# Shaping a nanobody against methylmalonyl-CoA epimerase

A leucine, offering its greasy side chain from a loop that continues into a pair of glycines, marks this site on methylmalonyl-CoA epimerase/lactoylglutathione lyase. The binder is a nanobody (VHH).

Target sequence: MEIDHVAIAVRDVEAAAKDYGRALGIEKIEYETVEGEGVRLAILRLGDARIELMQPTGDASPIAKFLEKRGEGLHHIALRTKDIDGEVSRMEGCGINFLGGIRGGSEGTRVTFIHPRSLHGVLAELCTTPSS

Starting nanobody: QVQLQESGGGLEQPGGSLRLSCATSGVGSFVLAMGWYRQAPGKQRELVATFIIGKSAKYADFVEGRFTISRDNAKNTVYLQMNGLRPEDTAVYYCHANLFNIMDLDEGDYWGQGTQVTVSS

Predicted starting complex, target first:
């Protein structure tokens, strides 16, 4: 199991990307707007993992609601696995609570989420590798 | 914004059947529990049937095997099949959902506006 990405909620994605890029020595920053989710992303690649900085596109964005209640900071971590069914089964045996079953994601991925209560307030996503 | 969309209420004869449905919407919302409550005039809202993620469905004692809760995960819809209807089943039926939203990290209880079920005496 490996870290796939870390998602961080920020108020100004361009300013935050500049600071993260400087701190981590990353010059390539990819930007993307996900209009259906109300989020503008800056993506900083770090090996096979990435940092995703998330800015709300407007006041109706759920990320705006997150920022209002919690401030800037960690939103979730995503963990990549080759055997999501096996990992879910093992984790449930350890008393980890999931928000739901495994569901389909983008590009043939499968995803599920660990309730933050099981991880000291951190939302964790389990995902598979995208199909090519 | 989370919305619960109820349908299927109406007027029926004793012994008849109705099927209630409730669809949930909202990007990033996960169902932790979902079910049906009812409220007759002058009474408190009471549980009819519910499920909690990872557990078997629960039913109130007055259901007596006449109602079945089911879900269609592909449509984020829950159903209540009501058979053997009785005049005492007359009430407003409310869809209830306990949802967690992975976008804003909020957990909350949500209610539909209710659908009237009337069983003639």
């Amino acid at each position: 199991m490996e870290i796939d990405h870390v998602a961080i909620a920020v108020r100004d994605v361009e300013a935050a990307a500049k600071d993260y890029g400087r701190a981590l020595g990353i010059e390539k920053i990819e930007y993307e707007t996900v209009e259906g989710e109300g989020v503008r992303l800056a993506i900083l690649r770090l090996g096979d993992a990435r940092i995703e900085l998330m800015q709300p596109t407007g006041d109706a964005s759920p990320i705006a609601k997150f920022l209002e209640k919690r401030g800037e900071g960690l939103h979730h971590i995503a963990l990549r696995t080759k055997d999501i069914d096996g990992e879910v089964s093992r984790m449930e045996g350890c008393g980890i609570n999931f928000l739901g079953g495994i569901r389909g994601g983008s590009e043939g991925t499968r995803v599920t989420f660990i309730h933050p209560r099981s991880l000291h307030g951190v939302l964790a996503e389990l995902c598979t590798t995208p199909s090519s | 914004q989370v919305q619960l969309q109820e349908s299927g209420g109406g007027l029926e004869q004793p012994g008849g059947s109705l099927r209630l449905s409730c669809a949930t919407s909202g990007v990033g919302s996960f169902v932790l529990a979902m079910g049906w409550y009812r409220q007759a005039p002058g009474k408190q809202r009471e549980l009819v049937a519910t499920f909690i993620i990872g557990k078997s469905a629960k039913y109130a004692d007055f259901v007596e095997g006449r109602f079945t809760i089911s879900r269609d995960n592909a449509k984020n819809t829950v159903y209540l099949q009501m058979n053997g209807l009785r005049p005492e089943d007359t009430a407003v039926y409310y869809c209830h959902a306990n949802l967690f939203n992975i976008m804003d990290l909020d957990e909350g209880d949500y209610w539909g506006q209710g659908t009237q079920v009337t069983v003639s005496s």

All structures and outcomes here come from computer prediction, and none is measured. Numbering runs sequentially along each chain, without an antibody scheme.

That leucine is the target's L99. At the start, the binder's F30 and L32 in CDR1 and F100 in CDR3 rest against it, while the acidic D106 and E107 of CDR3 pair with target K69 and R117. Each mutant is built on, and compared with, the working design, the best so far.

## L32N

Q: What happens when binder L32, in CDR1, becomes asparagine?

A: The modelled interface improves, and L32N enters the working design. The leucine lay against target L99, whereas the amide hydrogen-bonds to target H115 and R117. These polar partners plausibly repay the lost packing, although contacts shift elsewhere too.

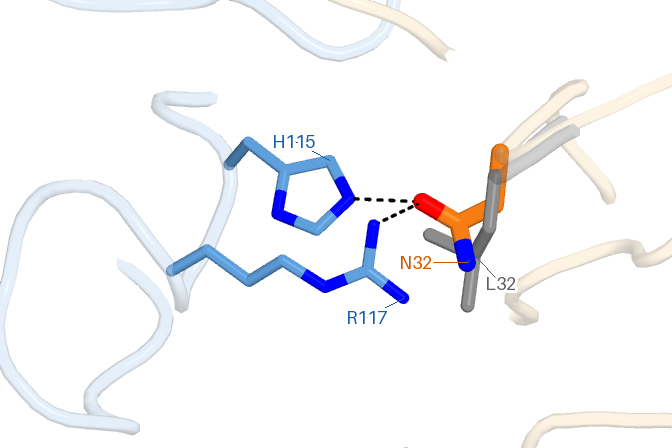
L32N beside target H115 and R117, with the old binder overlaid on the new pose, the old side chain gray, the new one orange and target residues blue. In every panel, a dashed line is a polar contact in that particular model; only those that persist from model to model count as bonds in the text.

## F30Q+F100W+I102T+D104N

Q: How does a CDR1 glutamine fare alongside these CDR3 replacements?

A: Predicted binding is much weaker, and no reliable pose emerges. Binder F30 and F100 had covered target L99, binder I102 met target F113 and L123, and binder D104 lay by target P62 and K65. Disturbing so much nonpolar contact may be the cause, but no single replacement can be blamed.

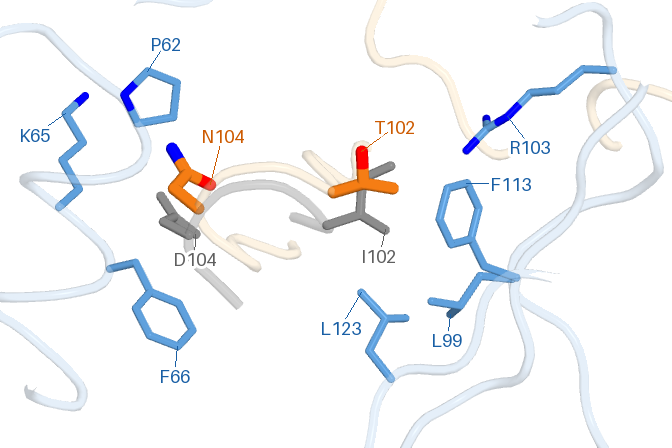
I102T and D104N with target P62, K65, F113 and L123.

## I53L+L105N

Q: What about leucine at 53 in CDR2 with asparagine at 105 in CDR3?

A: The pair ranks lower. Binder L53 touches target H115 as the isoleucine did. Binder N105 keeps most of the leucine's neighbours and adds hydrogen bonds to target R70 and the H75 backbone. However, it stops packing on R70, and binder N32 loses target R117. Extra hydrogen bonds need not add up to a gain.

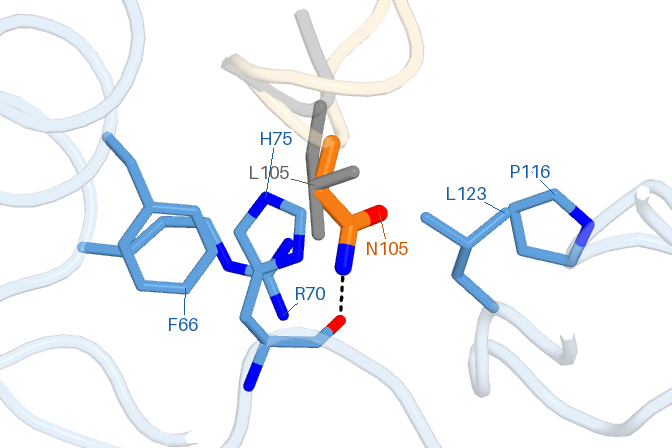
L105N among target F66, R70, H75 and L123.

## I53Y

Q: Suppose binder I53 alone becomes tyrosine?

A: This is expected to hurt. The side chain leaves target H115 to lie on target G100 and G101, hydrogen-bonding to their backbone. Meanwhile binder N32 loses its bonds to target H115 and R117, which may outweigh the new contacts.

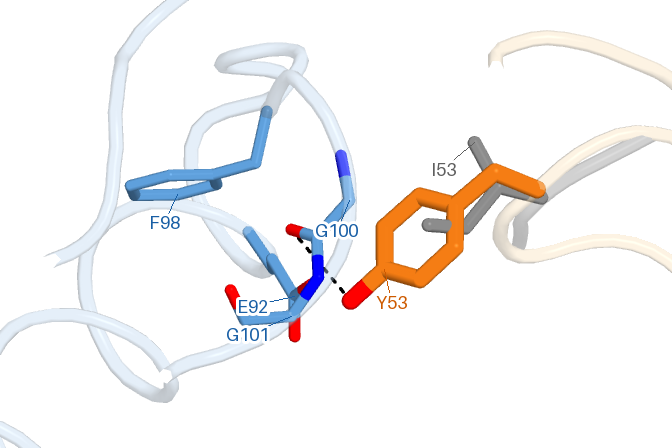
I53Y with target F98, G100 and G101, the old binder overlaid on the new pose.

## G28F

Q: What does a phenylalanine do in place of binder G28, in CDR1?

A: It brings a large predicted loss. The glycine had no lasting contact with the target, and the mutant cannot be placed with confidence, so contacts offer no explanation.

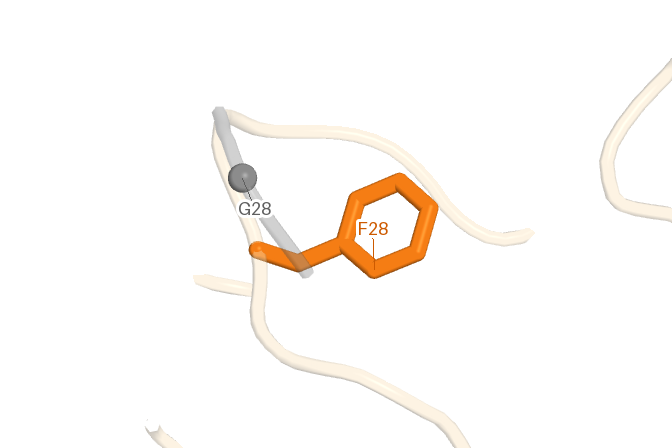
G28F overlaid on the earlier design's pose, with no target residue near enough to draw.

## F30Y

Q: Does a hydroxyl on binder F30, in CDR1, matter?

A: The ranking hardly moves, and phenylalanine stays. Tyrosine keeps the ring against target L99 and G100, reaches target F113, and hydrogen-bonds to target R103 where phenylalanine packed. Either ring appears to serve.

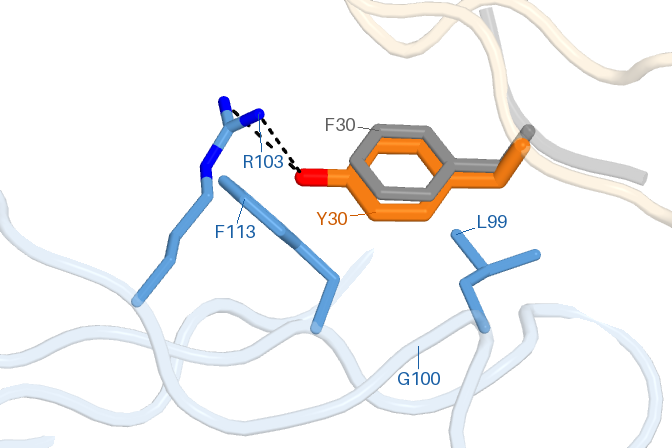
F30Y with target L99, G100, R103 and F113.

## K55E

Q: What follows from reversing the charge of binder K55, in CDR2?

A: Predicted binding is about the same, so lysine remains. Neither side chain holds a contact with the target in this pose, which probably explains the indifference.

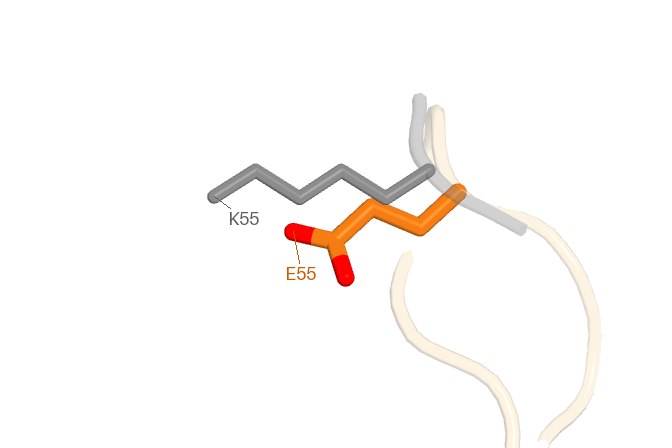
K55E, with no target residue near enough to draw.

## G54E

Q: And a glutamate next door, replacing binder G54?

A: The modelled interface deteriorates. Glycine only grazed target N97, while glutamate packs against it and forms a hydrogen bond. Binder N32 loses its bond to target R117, however, so the local gain may come at the cost of fit elsewhere.

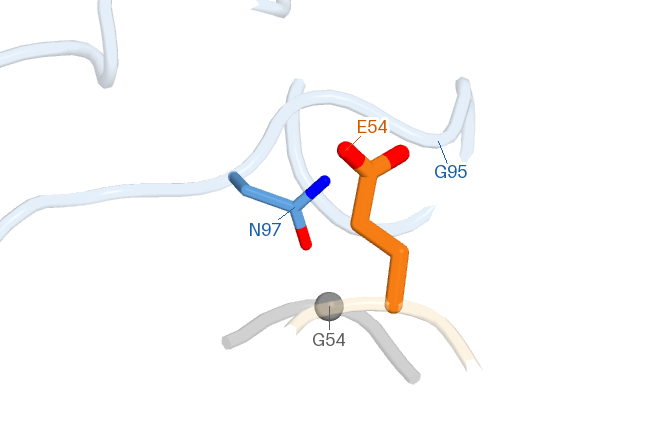
G54E near target G95 and N97.

## F100V+I102T+L105F+D106Y

Q: How does this reworking of the binder's CDR3 rank?

A: Far lower, with no trustworthy pose. Binder F100, I102 and L105 had rested on a nonpolar stretch including target L99, F113, L123 and F66. Tyrosine also cannot reproduce the salt bridge from binder D106 to target K69. Altered shape and lost charge could both contribute.

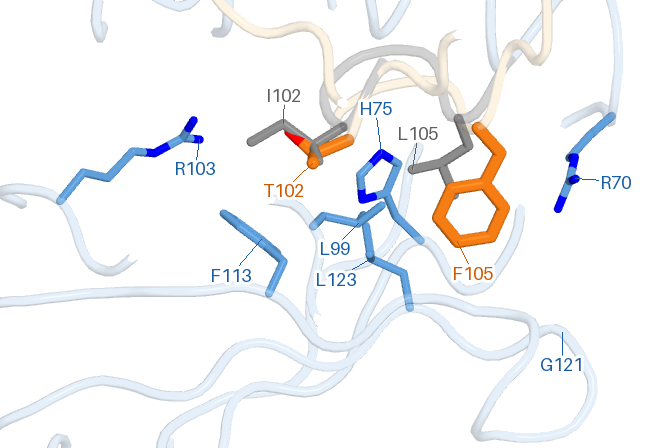
L105F and I102T with target R70, H75, F113 and L123.

## F30Y+G54N+F100Q+L105F

Q: What if replacements are spread over all three CDRs?

A: The predicted loss is large, and the pose becomes uncertain. F30Y was tolerated alone, so suspicion falls on the others. Glutamine removes the binder ring that met target L99 and P116, phenylalanine adds bulk where binder L105 met target F66, and asparagine restricts a glycine position near target N97.

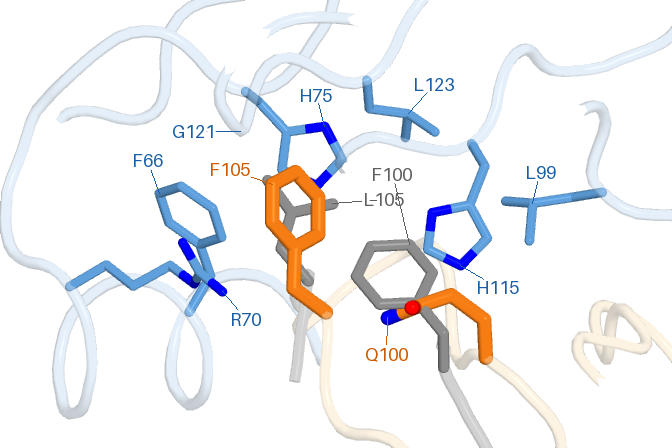
L105F and F100Q with target F66, H75, L99 and L123.

## I52N

Q: What comes of making binder I52, in CDR2, an asparagine?

A: The prediction is essentially level, and isoleucine is kept. It only brushed target R117, and asparagine finds no stable partner, so little seems to be at stake.

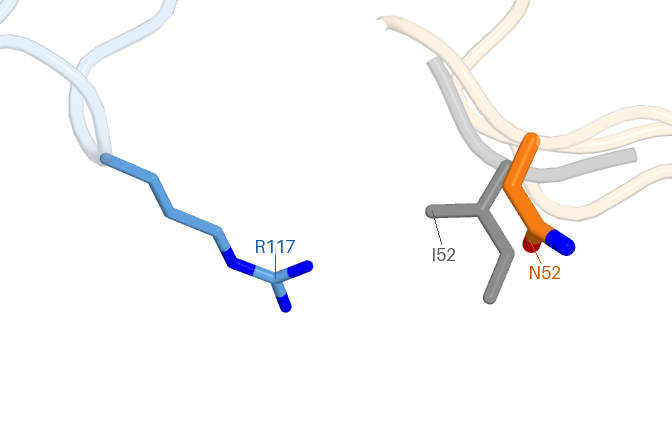
I52N near target R117.

## F30W+F100N+D104S+L105V

Q: Now a larger ring in CDR1 and smaller side chains in CDR3?

A: The modelled interface deteriorates sharply, leaving no dependable pose. Binder F30 and F100, both on target L99, change together with D104 by target P62 and L105 by target F66. Losing the F100 ring is again a possible cause, though it is not isolated.

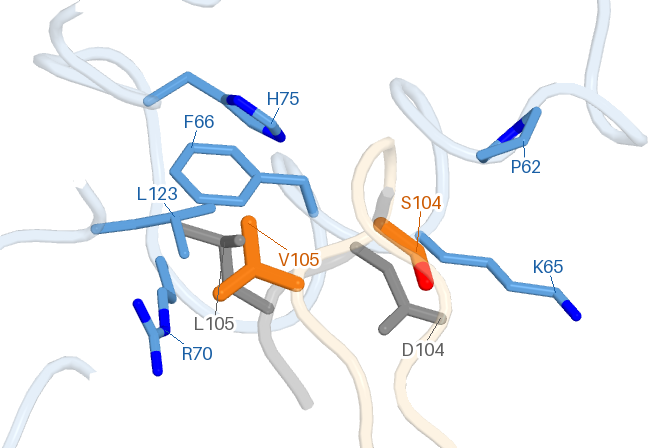
L105V and D104S with target P62, K65, F66 and H75.

## G28F+D104T

Q: What does G28F in CDR1 do when paired with threonine at 104 in CDR3?

A: Predicted binding is stronger, and both replacements join the working design. Binder F28 packs on target E37, which glycine did not reach, and T104 keeps the aspartate's contacts with target P62 and K65. Binder M103 also regains target I63.

Since G28F alone did badly, D104T makes the difference in this background. Its methyl group may suit the neighbouring proline, but threonine is not tested without F28.

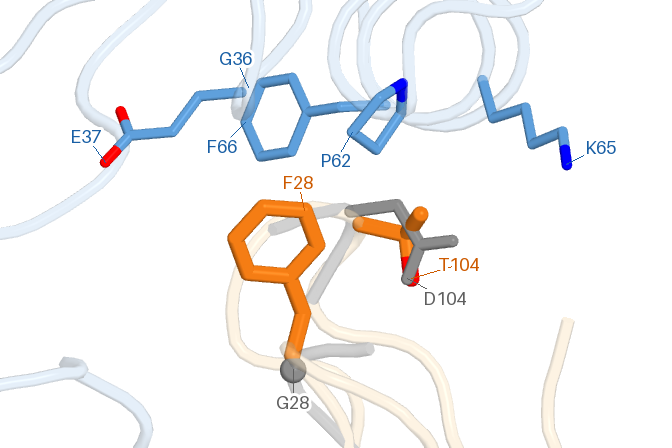
D104T and G28F with target E37, P62 and K65.

## I53T+G54L+L105D

Q: What about two CDR2 replacements plus an aspartate in CDR3?

A: They are expected to hurt badly, and no convincing pose is found. Binder I53 had packed on target N97 and H115, with G54 just skimming N97. Aspartate puts a charge where binder L105 met target F66 and L123. Burying that charge could be costly, though the CDR2 changes may share the blame.

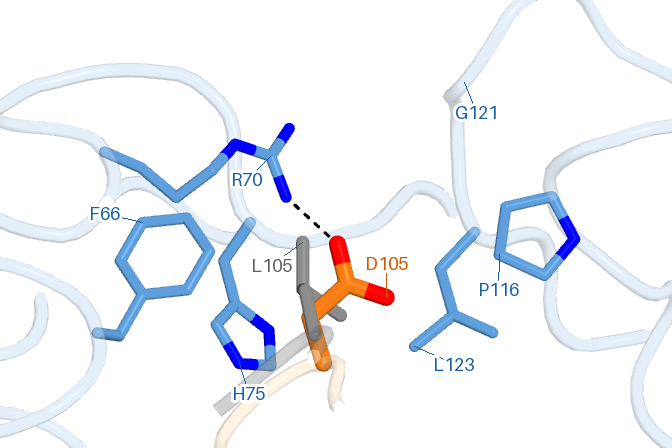
L105D with target F66, R70, H75 and L123.

## F30Y+V31P+I53Y

Q: How do the tyrosines at 30 and 53 fare together, with a proline at 31 in CDR1?

A: The mutant ranks higher, and all three are carried forward. Binder Y30 retains target L99 and R103 but gives up G100 and F113. Where valine only grazed target L99, P31 packs on target G100 and bonds to it backbone to backbone. Binder Y53 leaves the isoleucine's partners to rest on target F98 and G100, with a backbone bond to F98. Framework R71 gains a salt bridge to target E92.

Glycine leaves the target's backbone accessible, and proline may stiffen CDR1 to meet it. I53Y alone was a predicted loss in an earlier background, so context seems to matter, and the credit cannot be divided.

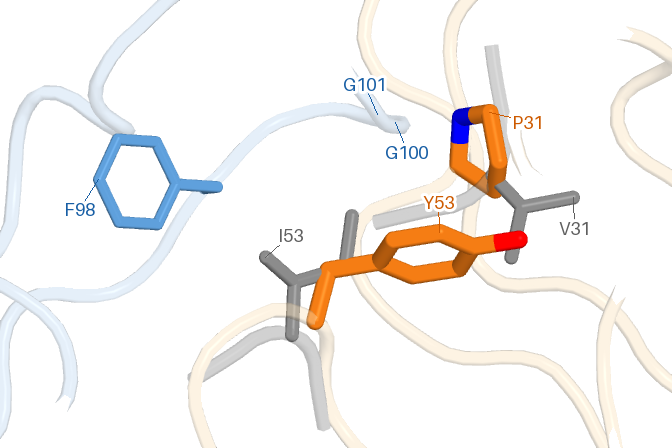
I53Y and V31P with target F98, G100 and G101, the old binder overlaid on the new pose.

## I102T

Q: What does threonine at binder position 102, in CDR3, do by itself?

A: Predicted binding is far weaker. Threonine keeps the isoleucine's contact with target F113 and adds target L123, so local contacts do not explain it. Farther off, binder P31 stops packing on target G100, Y53 loses its bond to target F98, and R71 parts from target E92. The cost may lie in that shift.

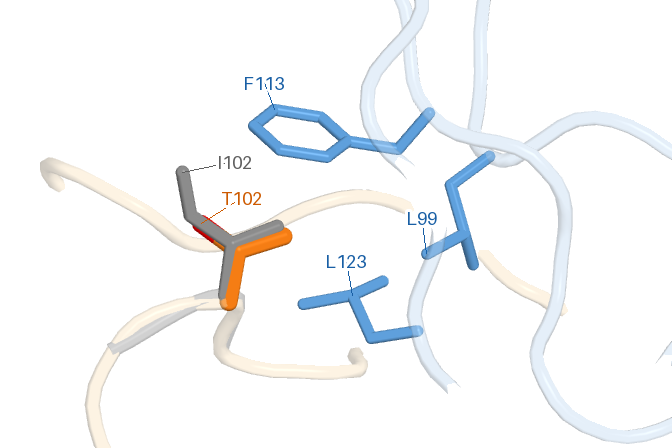
I102T with target L99, F113 and L123.

## N32S+K55E+I102T+L105G

Q: And I102T accompanied by a further replacement in each CDR?

A: This is a predicted gain, and the whole set enters the working design. Binder T102 again meets target F113 and L123, but now the P31 and Y53 contacts survive. Binder E55 hydrogen-bonds to target N97, where lysine had bonded to the target G95 backbone.

The other replacements shed contacts. Binder S32 drops the bond to target R117 and only grazes its neighbours, and G105 gives up target F66, R70 and L123. Smaller residues may let the loops settle. Together the companions offset I102T, but which one matters is unresolved.

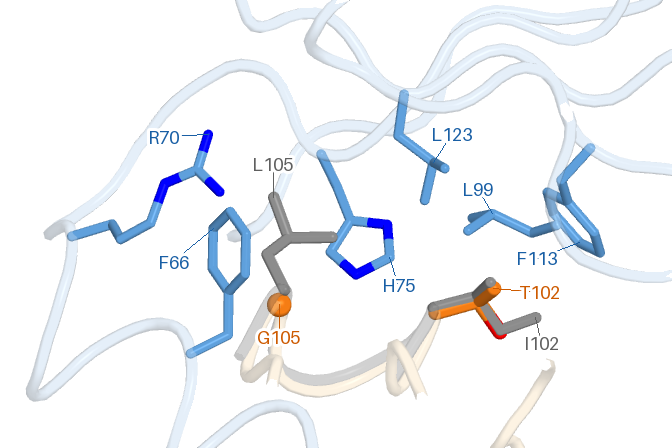
I102T and L105G with target F66, R70, F113 and L123.

## Y30V+Y53P+F100Y

Q: What happens with valine in CDR1, proline in CDR2 and tyrosine in CDR3?

A: The mutant ranks much lower. Binder V30 still meets target L99 and R103, and Y100 keeps the phenylalanine's partners, target L99, P116 and L123. Binder P53 loses the tyrosine's packing and backbone bond to target F98, and E55 lets go of target N97. Proline has no backbone NH to donate, making it a natural suspect, though it is not tested alone.

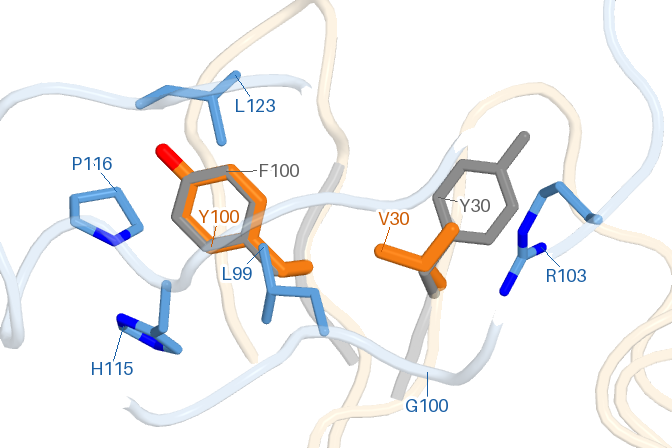
F100Y and Y30V with target L99, R103, P116 and L123.

## The resulting design

The best design overall carries G28F+F30Y+V31P+N32S+I53Y+K55E+I102T+D104T+L105G. It ranks far above the start, and its interface is predicted with confidence.

Final nanobody: QVQLQESGGGLEQPGGSLRLSCATSGVFSYPSAMGWYRQAPGKQRELVATFIYGESAKYADFVEGRFTISRDNAKNTVYLQMNGLRPEDTAVYYCHANLFNTMTGDEGDYWGQGTQVTVSS

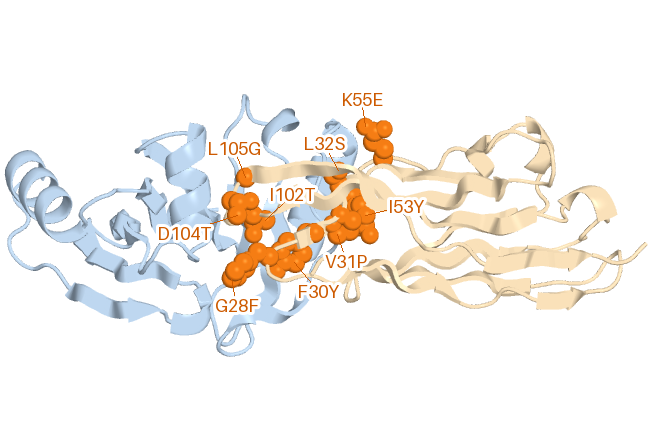
The whole final complex, with the target pale blue, the binder pale orange and side chains that differ from the start as orange spheres.

## What this target wants

The predictions favor aromatic cover around target L99, from phenylalanine or tyrosine at binder position 30 and phenylalanine at 100. They also favor a close fit along the target's loop from N97 to G100, where binder P31 and Y53 pair with the backbone and E55 supplies a polar partner for N97.

Toward target P62, the favored design places binder F28, M103 and an uncharged T104. Binder T102 rests on target F113 and L123, and the acids D106 and E107 face target K69 and R117. Positions 32 and 105 can be small in this setting.

The predictions caution against glutamate at binder position 54 and against combinations that replace F100, put proline at 53 or put a charge at 105, although those combinations leave the individual causes open. G28F, I53Y and I102T are each predicted losses alone and parts of gains in company, so they are best carried with their partners.